# Recognition of ribosomal protein uS17 by a nanobody

The target was bacterial uS17, an RNA-binding protein of the small ribosomal subunit.

Target sequence: MSETETAGATTAARERGKRKTRIGLVSSDKMDKTAVVEVTTLKQHPLYGRTVKRTTKFKAHDENNECGVGDTVEIMECRPLSREKRWRLVRIVEKAK

The site lay mainly on β-strands, where nonpolar side chains mingled with threonines and charged residues. The binder was a nanobody of 118 residues.

Starting sequence: QVQLVESGGGLVQPGGSLRLSCAASGFALRKYLVNWYRQVPGQGLEWVTSINTRGNTYYADSVKGRFTVSRDNPKSTVSLQMNSLKPEDTGVYYCMALGNGYYSSVHWGQGTQVTVSS

Predicted starting complex, target first:
């Protein structure tokens, strides 16, 4: 059975407005229903203004095992699904060649 | 030399429009998914839109219906048409080219400032 979304439009709207979305590359899909997604962002040093590239790995839930290594995916923050999974797959933006 | 260069930023009144451009040199932009991000003070980078190598587009909810991303592969450019601009669209806009393979690469532009103020 699929679960019905909780009522309380105000709460749902606020949660969606605070959820962060990332675009990244799948670097591992060896775990069941879990993809490791590498996201590269820019960080600006507040005092020096220098921009530094940062790459972070996220574990994202992939319910249907749709992702493959090299795919570009959109992931979104969610409630922790396990000790290390705080993100979920939203969609595959580009399949690997 | 590999470069991405953003242009087209500026000061505009609420409700106005701007067209940003992201130009690549030194690599084949047609092989890359291109993202636009914006840096809003105090909130870090926010993803705005993506255009994949096949031309499919994806938008953050906050800009859907107002922003349109497009690519011109022969000219190695990606454009972001921003309409109905709001003060909350103010920020530094970055384009980023992302490869999608086993040996992916990432290229970032230097950013262009967009200010929406009455």
């Amino acid at each position: 059975m699929s679960e019905t979304e909780t009522a309380g439009a105000t709460t749902a709207a606020r949660e969606r407005g605070k959820r962060k979305t990332r675009i990244g590359l799948v670097s591992s899909d060896k775990m069941d229903k879990t993809a490791v997604v590498e996201v590269t962002t820019l960080k600006q040093h507040p005092l020096y203004g220098r921009t530094v590239k940062r790459t972070t790995k996220f574990k994202a839930h992939d319910e249907n095992n749709e992702c493959g290594v090299g795919d570009t995916v959109e992931i979104m923050e969610c409630r922790p699904l396990s000790r290390e999974k705080r993100w979920r797959l939203v969609r595959i933006v580009e399949k690997a060649k | 030399q590999v470069q991405l260069v953003e242009s087209g930023g500026g000061l505009v009144q609420p409700g106005g429009s701007l067209r940003l451009s992201c130009a690549a040199s030194g690599f084949a932009l047609r092989k890359y998914l291109v993202n636009w991000y914006r840096q809003v003070p105090g909130q870090g980078l926010e993803w705005v839109t993506s255009i994949n190598t096949r031309g499919n587009t994806y938008y953050a909810d906050s800009v859907k219906g107002r922003f349109t991303v497009s690519r011109d592969n022969p000219k190695s450019t990606v454009s972001l048409q921003m309409n109905s601009l709001k003060p909350e669209d103010t920020g530094v806009y970055y384009c980023m080219a992302l490869g999608n393979g086993y040996y992916s690469s990432v290229h970032w532009g230097q950013g262009t400032q967009v200010t929406v103020s009455s």

Both chains were numbered sequentially, without an antibody numbering scheme. All structures and effects on binding were computed, not measured.

Initially, the binder's CDR2 loop engaged target Arg91, Val93 and Glu94, while its framework rested on target Thr21, Ile23, Thr41, Leu42, Lys53 and Glu74. CDR1 reached target Thr72 and Val93, and CDR3 met target Leu25 and Val69. Each step made substitutions in the binder and was compared with the reference, the best design up to that point.

## Step 1. Position 58

Changing Tyr58 to Thr caused a large decrease in predicted affinity. The CDR2 tyrosine had lain against target Arg91 and Val93, and without it no reliable binding pose emerged. A broad aromatic ring can cover both a valine and the aliphatic stem of an arginine; threonine was probably too short to do so.

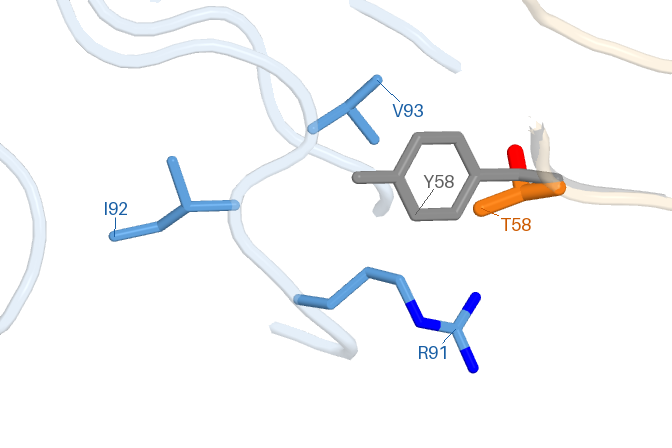
Tyr58 to Thr is overlaid on the reference pose near target Arg91, Ile92 and Val93, with the old side chain gray, the new one orange and target residues blue. Only one of the repeated predictions is pictured each time, with dashes for its possible hydrogen bonds; the discussion ignores those that don't recur across predictions.

## Step 2. Positions 33, 56 and 99

With Leu33 to Val, Asn56 to Arg and Gly99 to Ser, predicted affinity increased. In CDR1, Val33 kept the leucine's contacts with target Thr72 and Val93 and added Glu94. Ser99 in CDR3 grazed target Leu25, which the glycine had not, while CDR2 position 56 made no persistent contact before or after.

Elsewhere, binder Asn35 met target Ile23, binder Tyr37 hydrogen-bonded to the Ile23 backbone, and the backbone of binder Leu45 hydrogen-bonded to target Arg22. Binder Tyr102 lost contact with target Val69. The smaller valine may have let the surfaces settle closer, but no substitution could be credited alone. This variant became the reference.

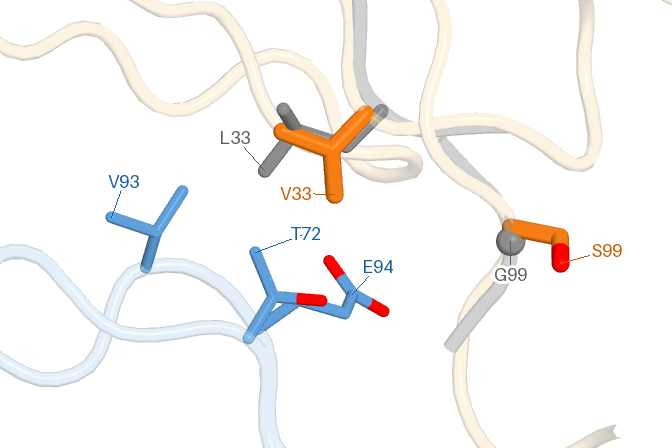
Leu33 to Val and Gly99 to Ser are shown with target Thr72, Val93 and Glu94.

## Step 3. Positions 52, 58 and 106

The predicted effect of Asn52 to Phe, Tyr58 to Glu and Val106 to Lys was strongly negative, and the pose became uncertain. Asn52 in CDR2 had hydrogen-bonded to the backbone of target Val93, which a phenylalanine side chain cannot do. Glutamate removed the ring at 58, and lysine replaced a CDR3 valine that had rested on target Thr40 and bonded through its backbone to target Lys53. Any of these could have contributed.

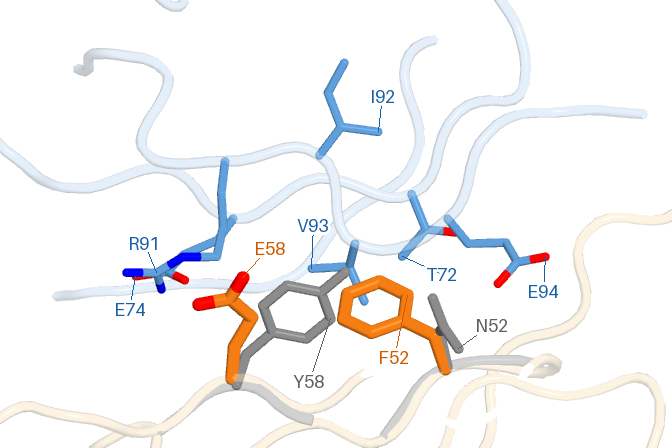
Asn52 to Phe and Tyr58 to Glu are overlaid on the reference pose near target Arg91, Val93 and Glu94.

## Step 4. Positions 58, 98 and 106

Together, Tyr58 to Met, Leu98 to Thr and Val106 to Gln were expected to reduce affinity sharply. No dependable complex was obtained. Methionine lacked the flat face that had covered target Arg91 and Val93. The other substitutions added polarity where CDR3 had packed, through Leu98 against target Gly24 and Leu25 and through Val106 against target Thr40.

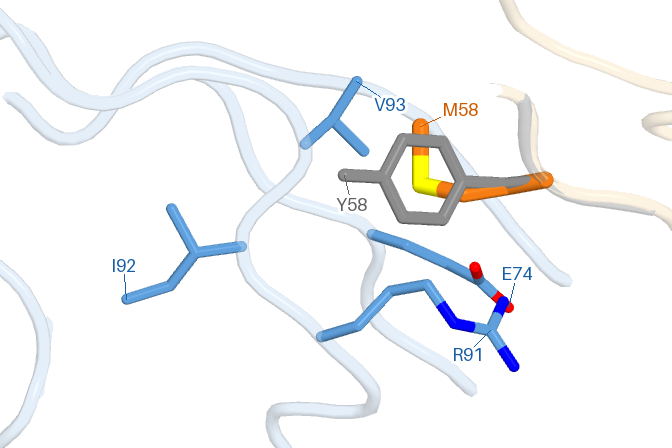
Tyr58 to Met is overlaid on the reference pose near target Glu74, Arg91 and Val93.

## Step 5. Position 58

Tyr58 to Thr, now made in the step 2 design, lowered predicted affinity steeply and left the pose unresolved. The contacts gained in step 2 apparently could not replace the ring's packing on target Arg91 and Val93.

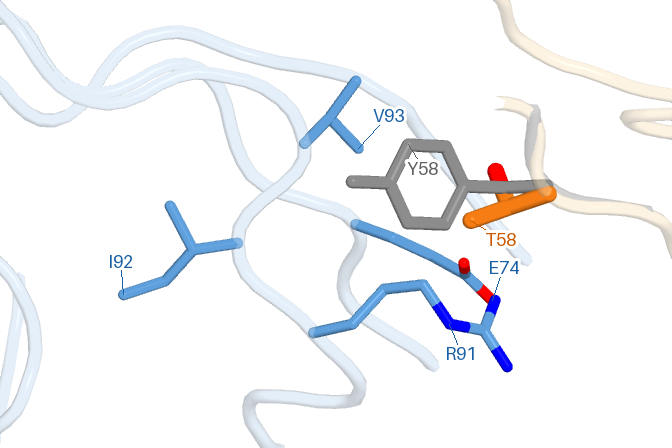
Tyr58 to Thr is overlaid on the reference pose beside target Glu74, Arg91, Ile92 and Val93.

## Step 6. Positions 35 and 101

Predicted affinity fell greatly after Asn35 to Tyr and Gly101 to Gln, with no trustworthy pose remaining. Asn35 in CDR1 had touched target Ile23, where tyrosine may have been too bulky. Gly101 in CDR3 had formed a main-chain hydrogen bond with target Gly70, and adding a side chain may have disfavored the necessary loop shape.

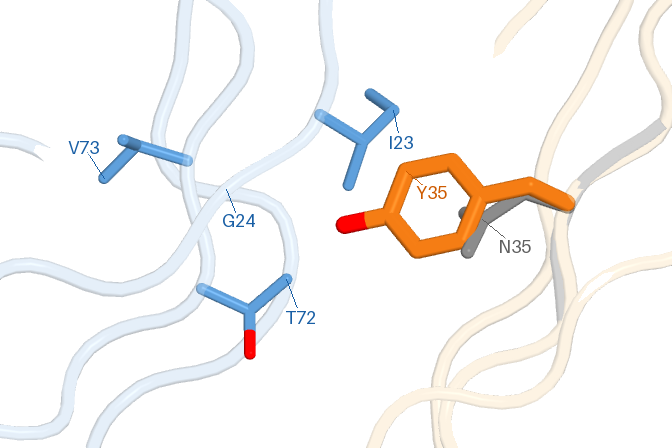
Asn35 to Tyr is overlaid on the reference pose near target Ile23, Gly24 and Thr72.

## Step 7. Position 104

Ser104 to Arg had a positive predicted effect. The CDR3 serine had only brushed target Leu25 and Glu38, whereas arginine packed against the leucine and formed a salt bridge with the glutamate. Its long stem and charged tip seemed well matched to these neighboring nonpolar and acidic groups. Arg104 was carried into the new reference.

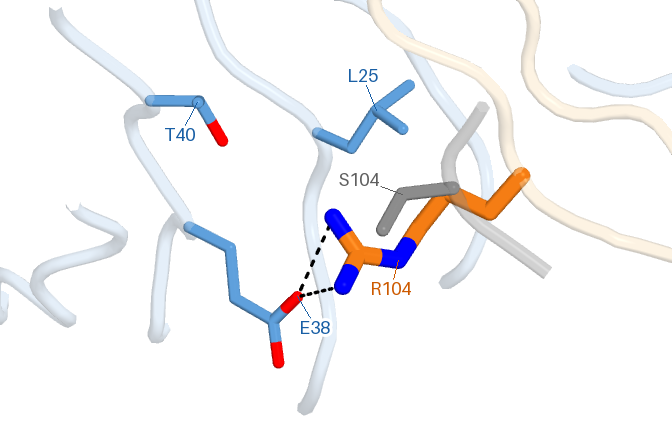
Ser104 to Arg is shown with target Leu25, Glu38 and Thr40.

## Step 8. Positions 58, 100 and 104

Combining Tyr58 to Asp, Asn100 to Leu and Arg104 to Tyr produced a large drop in predicted affinity. The binder could not be placed with confidence. Besides removing the ring at 58, the substitutions eliminated the CDR3 amide that had hydrogen-bonded to the backbone of target Gly70, and the charge that had paired with target Glu38.

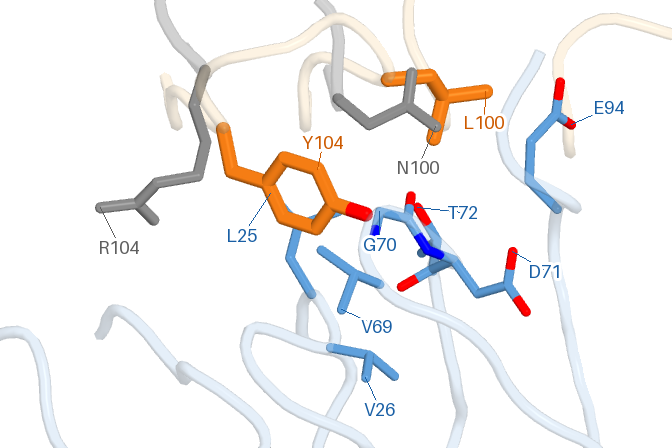
Asn100 to Leu and Arg104 to Tyr are overlaid on the reference pose near target Leu25, Val69 and Gly70.

## Step 9. Positions 100 and 104

Asn100 to Thr with Arg104 to Pro was expected to reduce affinity greatly, and yielded only a doubtful pose. Threonine, though polar, may not have reached the backbone of target Gly70 as asparagine had. Proline could not pair with target Glu38 and may also have distorted CDR3.

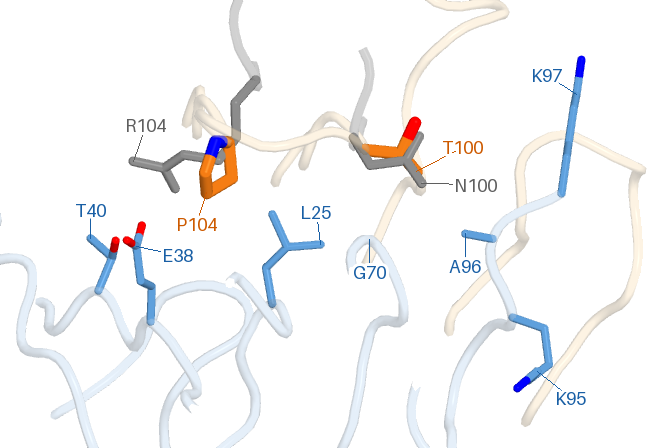
Asn100 to Thr and Arg104 to Pro are shown with target Leu25, Glu38 and Gly70.

## Step 10. Position 58

In the step 7 design, Tyr58 to Thr had a strongly negative predicted effect. The pose was again unreliable, suggesting that Arg104 did not relieve the dependence on packing against target Arg91 and Val93.

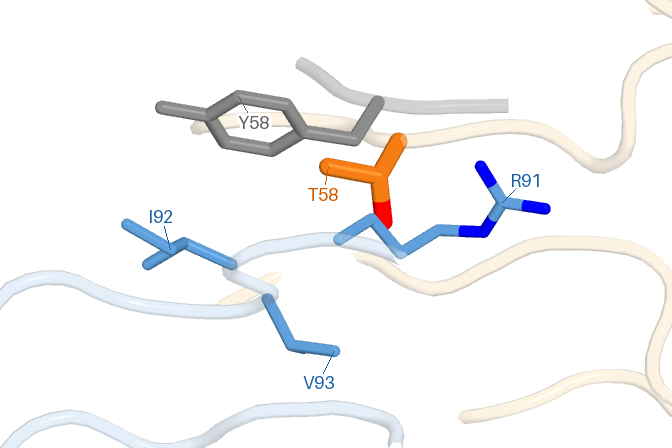
Tyr58 to Thr is shown with target Arg91, Ile92 and Val93.

## Step 11. Positions 33, 100 and 107

For Val33 to Asp, Asn100 to Leu and His107 to Trp, predicted affinity decreased sharply and no convincing pose was found. Aspartate put a negative charge where valine had touched target Thr72, Val93 and the acidic Glu94, plausibly incurring both desolvation and repulsion. Leucine lacked the amide that had bonded to target Gly70. His107 in CDR3 had made no lasting contact, so its part was unclear.

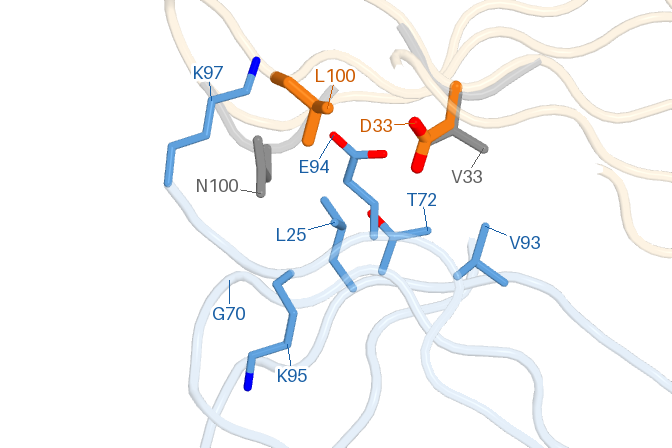
Asn100 to Leu and Val33 to Asp are overlaid on the reference pose near target Gly70, Thr72, Val93 and Glu94.

## Step 12. Position 35

Asn35 to Glu alone was expected to reduce affinity severely. The complex lost its well-defined arrangement. Asparagine had rested against target Ile23, a hydrocarbon surface that probably accommodated a longer, charged side chain poorly.

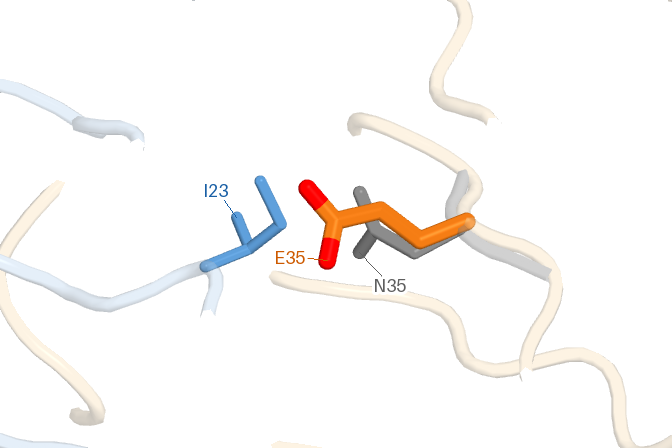
Asn35 to Glu is overlaid on the reference pose beside target Ile23.

## Step 13. Positions 50, 52 and 58

A large loss of predicted affinity followed Ser50 to Pro, Asn52 to Val and Tyr58 to Gly, all in CDR2. No credible pose remained. Ser50 had made only glancing contact with target Ile23, but proline could have strained the backbone. The other substitutions removed the amide and the ring that had together held target Val93.

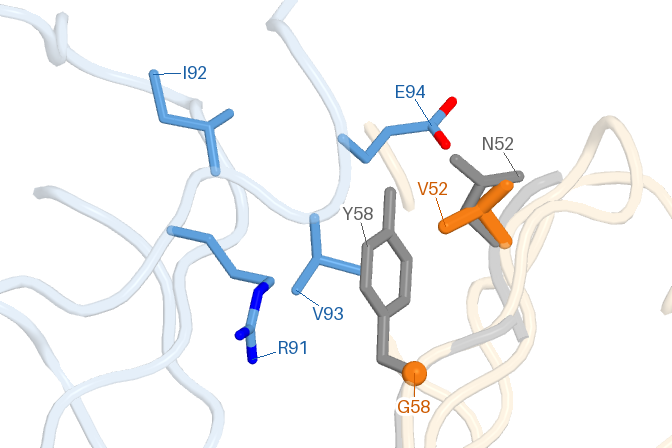
Tyr58 to Gly and Asn52 to Val are overlaid on the reference pose near target Arg91, Val93 and Glu94.

## Step 14. Positions 52 and 106

The predicted effect of Asn52 to Gln and Val106 to Ile was strongly negative, leaving the binding mode uncertain. Each added just one carbon. Glutamine may have misplaced the amide that bonded to the backbone of target Val93, or isoleucine may have crowded target Thr40 and Lys53; the two possibilities were not separated.

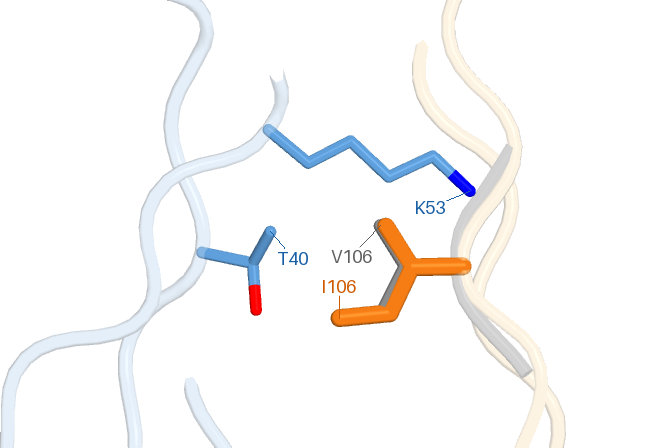
Val106 to Ile is overlaid on the reference pose beside target Thr40 and Lys53.

## Step 15. Positions 35 and 98

Asn35 to Val and Leu98 to Ile were together expected to enhance affinity. Their partners were unchanged, target Ile23 for position 35 and target Gly24 and Leu25 for position 98, while binder Tyr37 gained packing against target Arg22. A compact nonpolar residue plausibly suited Ile23 better than asparagine, tyrosine or glutamate, although Ile98 might have supplied the benefit. Both substitutions entered the reference.

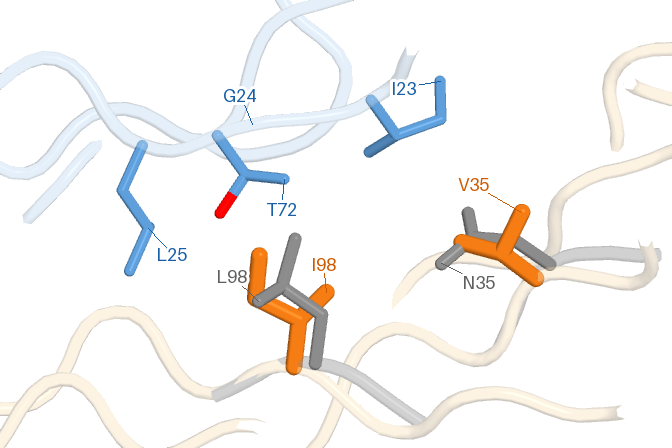
Leu98 to Ile and Asn35 to Val are shown with target Ile23, Gly24, Leu25 and Thr72.

## Step 16. Positions 50, 54 and 104

With Ser50 to Lys, Arg54 to Val and Arg104 to Val, predicted affinity decreased greatly and the pose could not be established. Lysine introduced bulk and charge where serine had skimmed target Ile23, a possible cause. Losing Arg54 in CDR2 removed a like charge near target Lys97, but any benefit was hidden. In this reference, Arg104 no longer bridged to target Glu38 and only grazed target Leu25 to Ser27, Val69 and Gly70, so its contacts explained little.

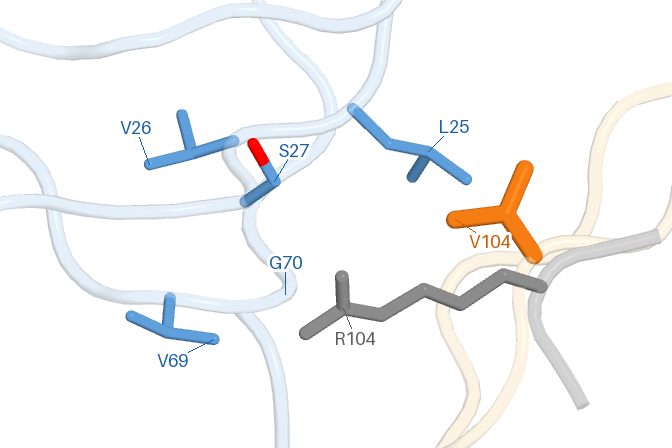
Arg104 to Val is overlaid on the reference pose near target Leu25, Val26, Ser27, Val69 and Gly70.

## What the predictions favored

The best design was that of step 15, with a confidently modelled interface and much higher predicted affinity than the start. It carried Val33, Val35, Arg56, Ile98, Ser99 and Arg104.

Final sequence: QVQLVESGGGLVQPGGSLRLSCAASGFALRKYVVVWYRQVPGQGLEWVTSINTRGRTYYADSVKGRFTVSRDNPKSTVSLQMNSLKPEDTGVYYCMAISNGYYRSVHWGQGTQVTVSS

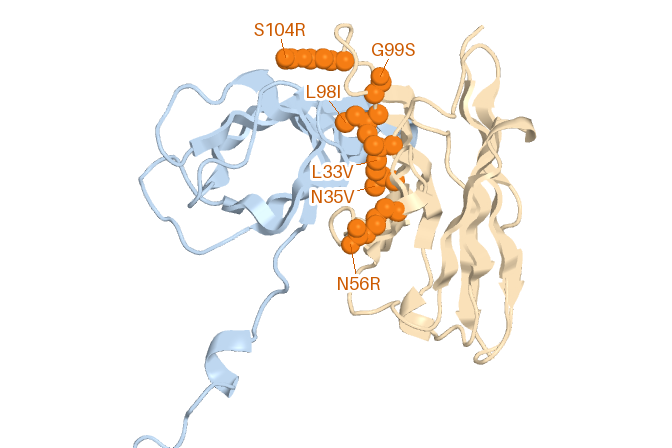
The final complex is shown with the target pale blue, the binder pale orange and the side chains that differ from the start as orange spheres.

The predictions most clearly favored keeping binder Tyr58, with its broad ring over target Arg91 and Val93. They also favored compact nonpolar residues at binder positions 33, 35, 98 and 106, facing target Val93, Ile23, Leu25 and Thr40, respectively. Asparagine at binder positions 52 and 100, beside target Val93 and Gly70, appeared worth keeping, though both were replaced only in combinations. Arginine was preferred to serine at 104, even if its salt bridge did not persist.

Binder Thr53 hydrogen-bonded to target Glu94, and framework residues Tyr37, Leu45, Trp47, Tyr94 and Trp108 covered the strands around target Ile23 and Leu42; none was varied. The changes to avoid were loss of the ring at 58 and a long, acidic side chain at 35. Less certainly, the predictions also disfavored bulk or charge near target Ile23, an acid at binder position 33, and proline at 50 or 104.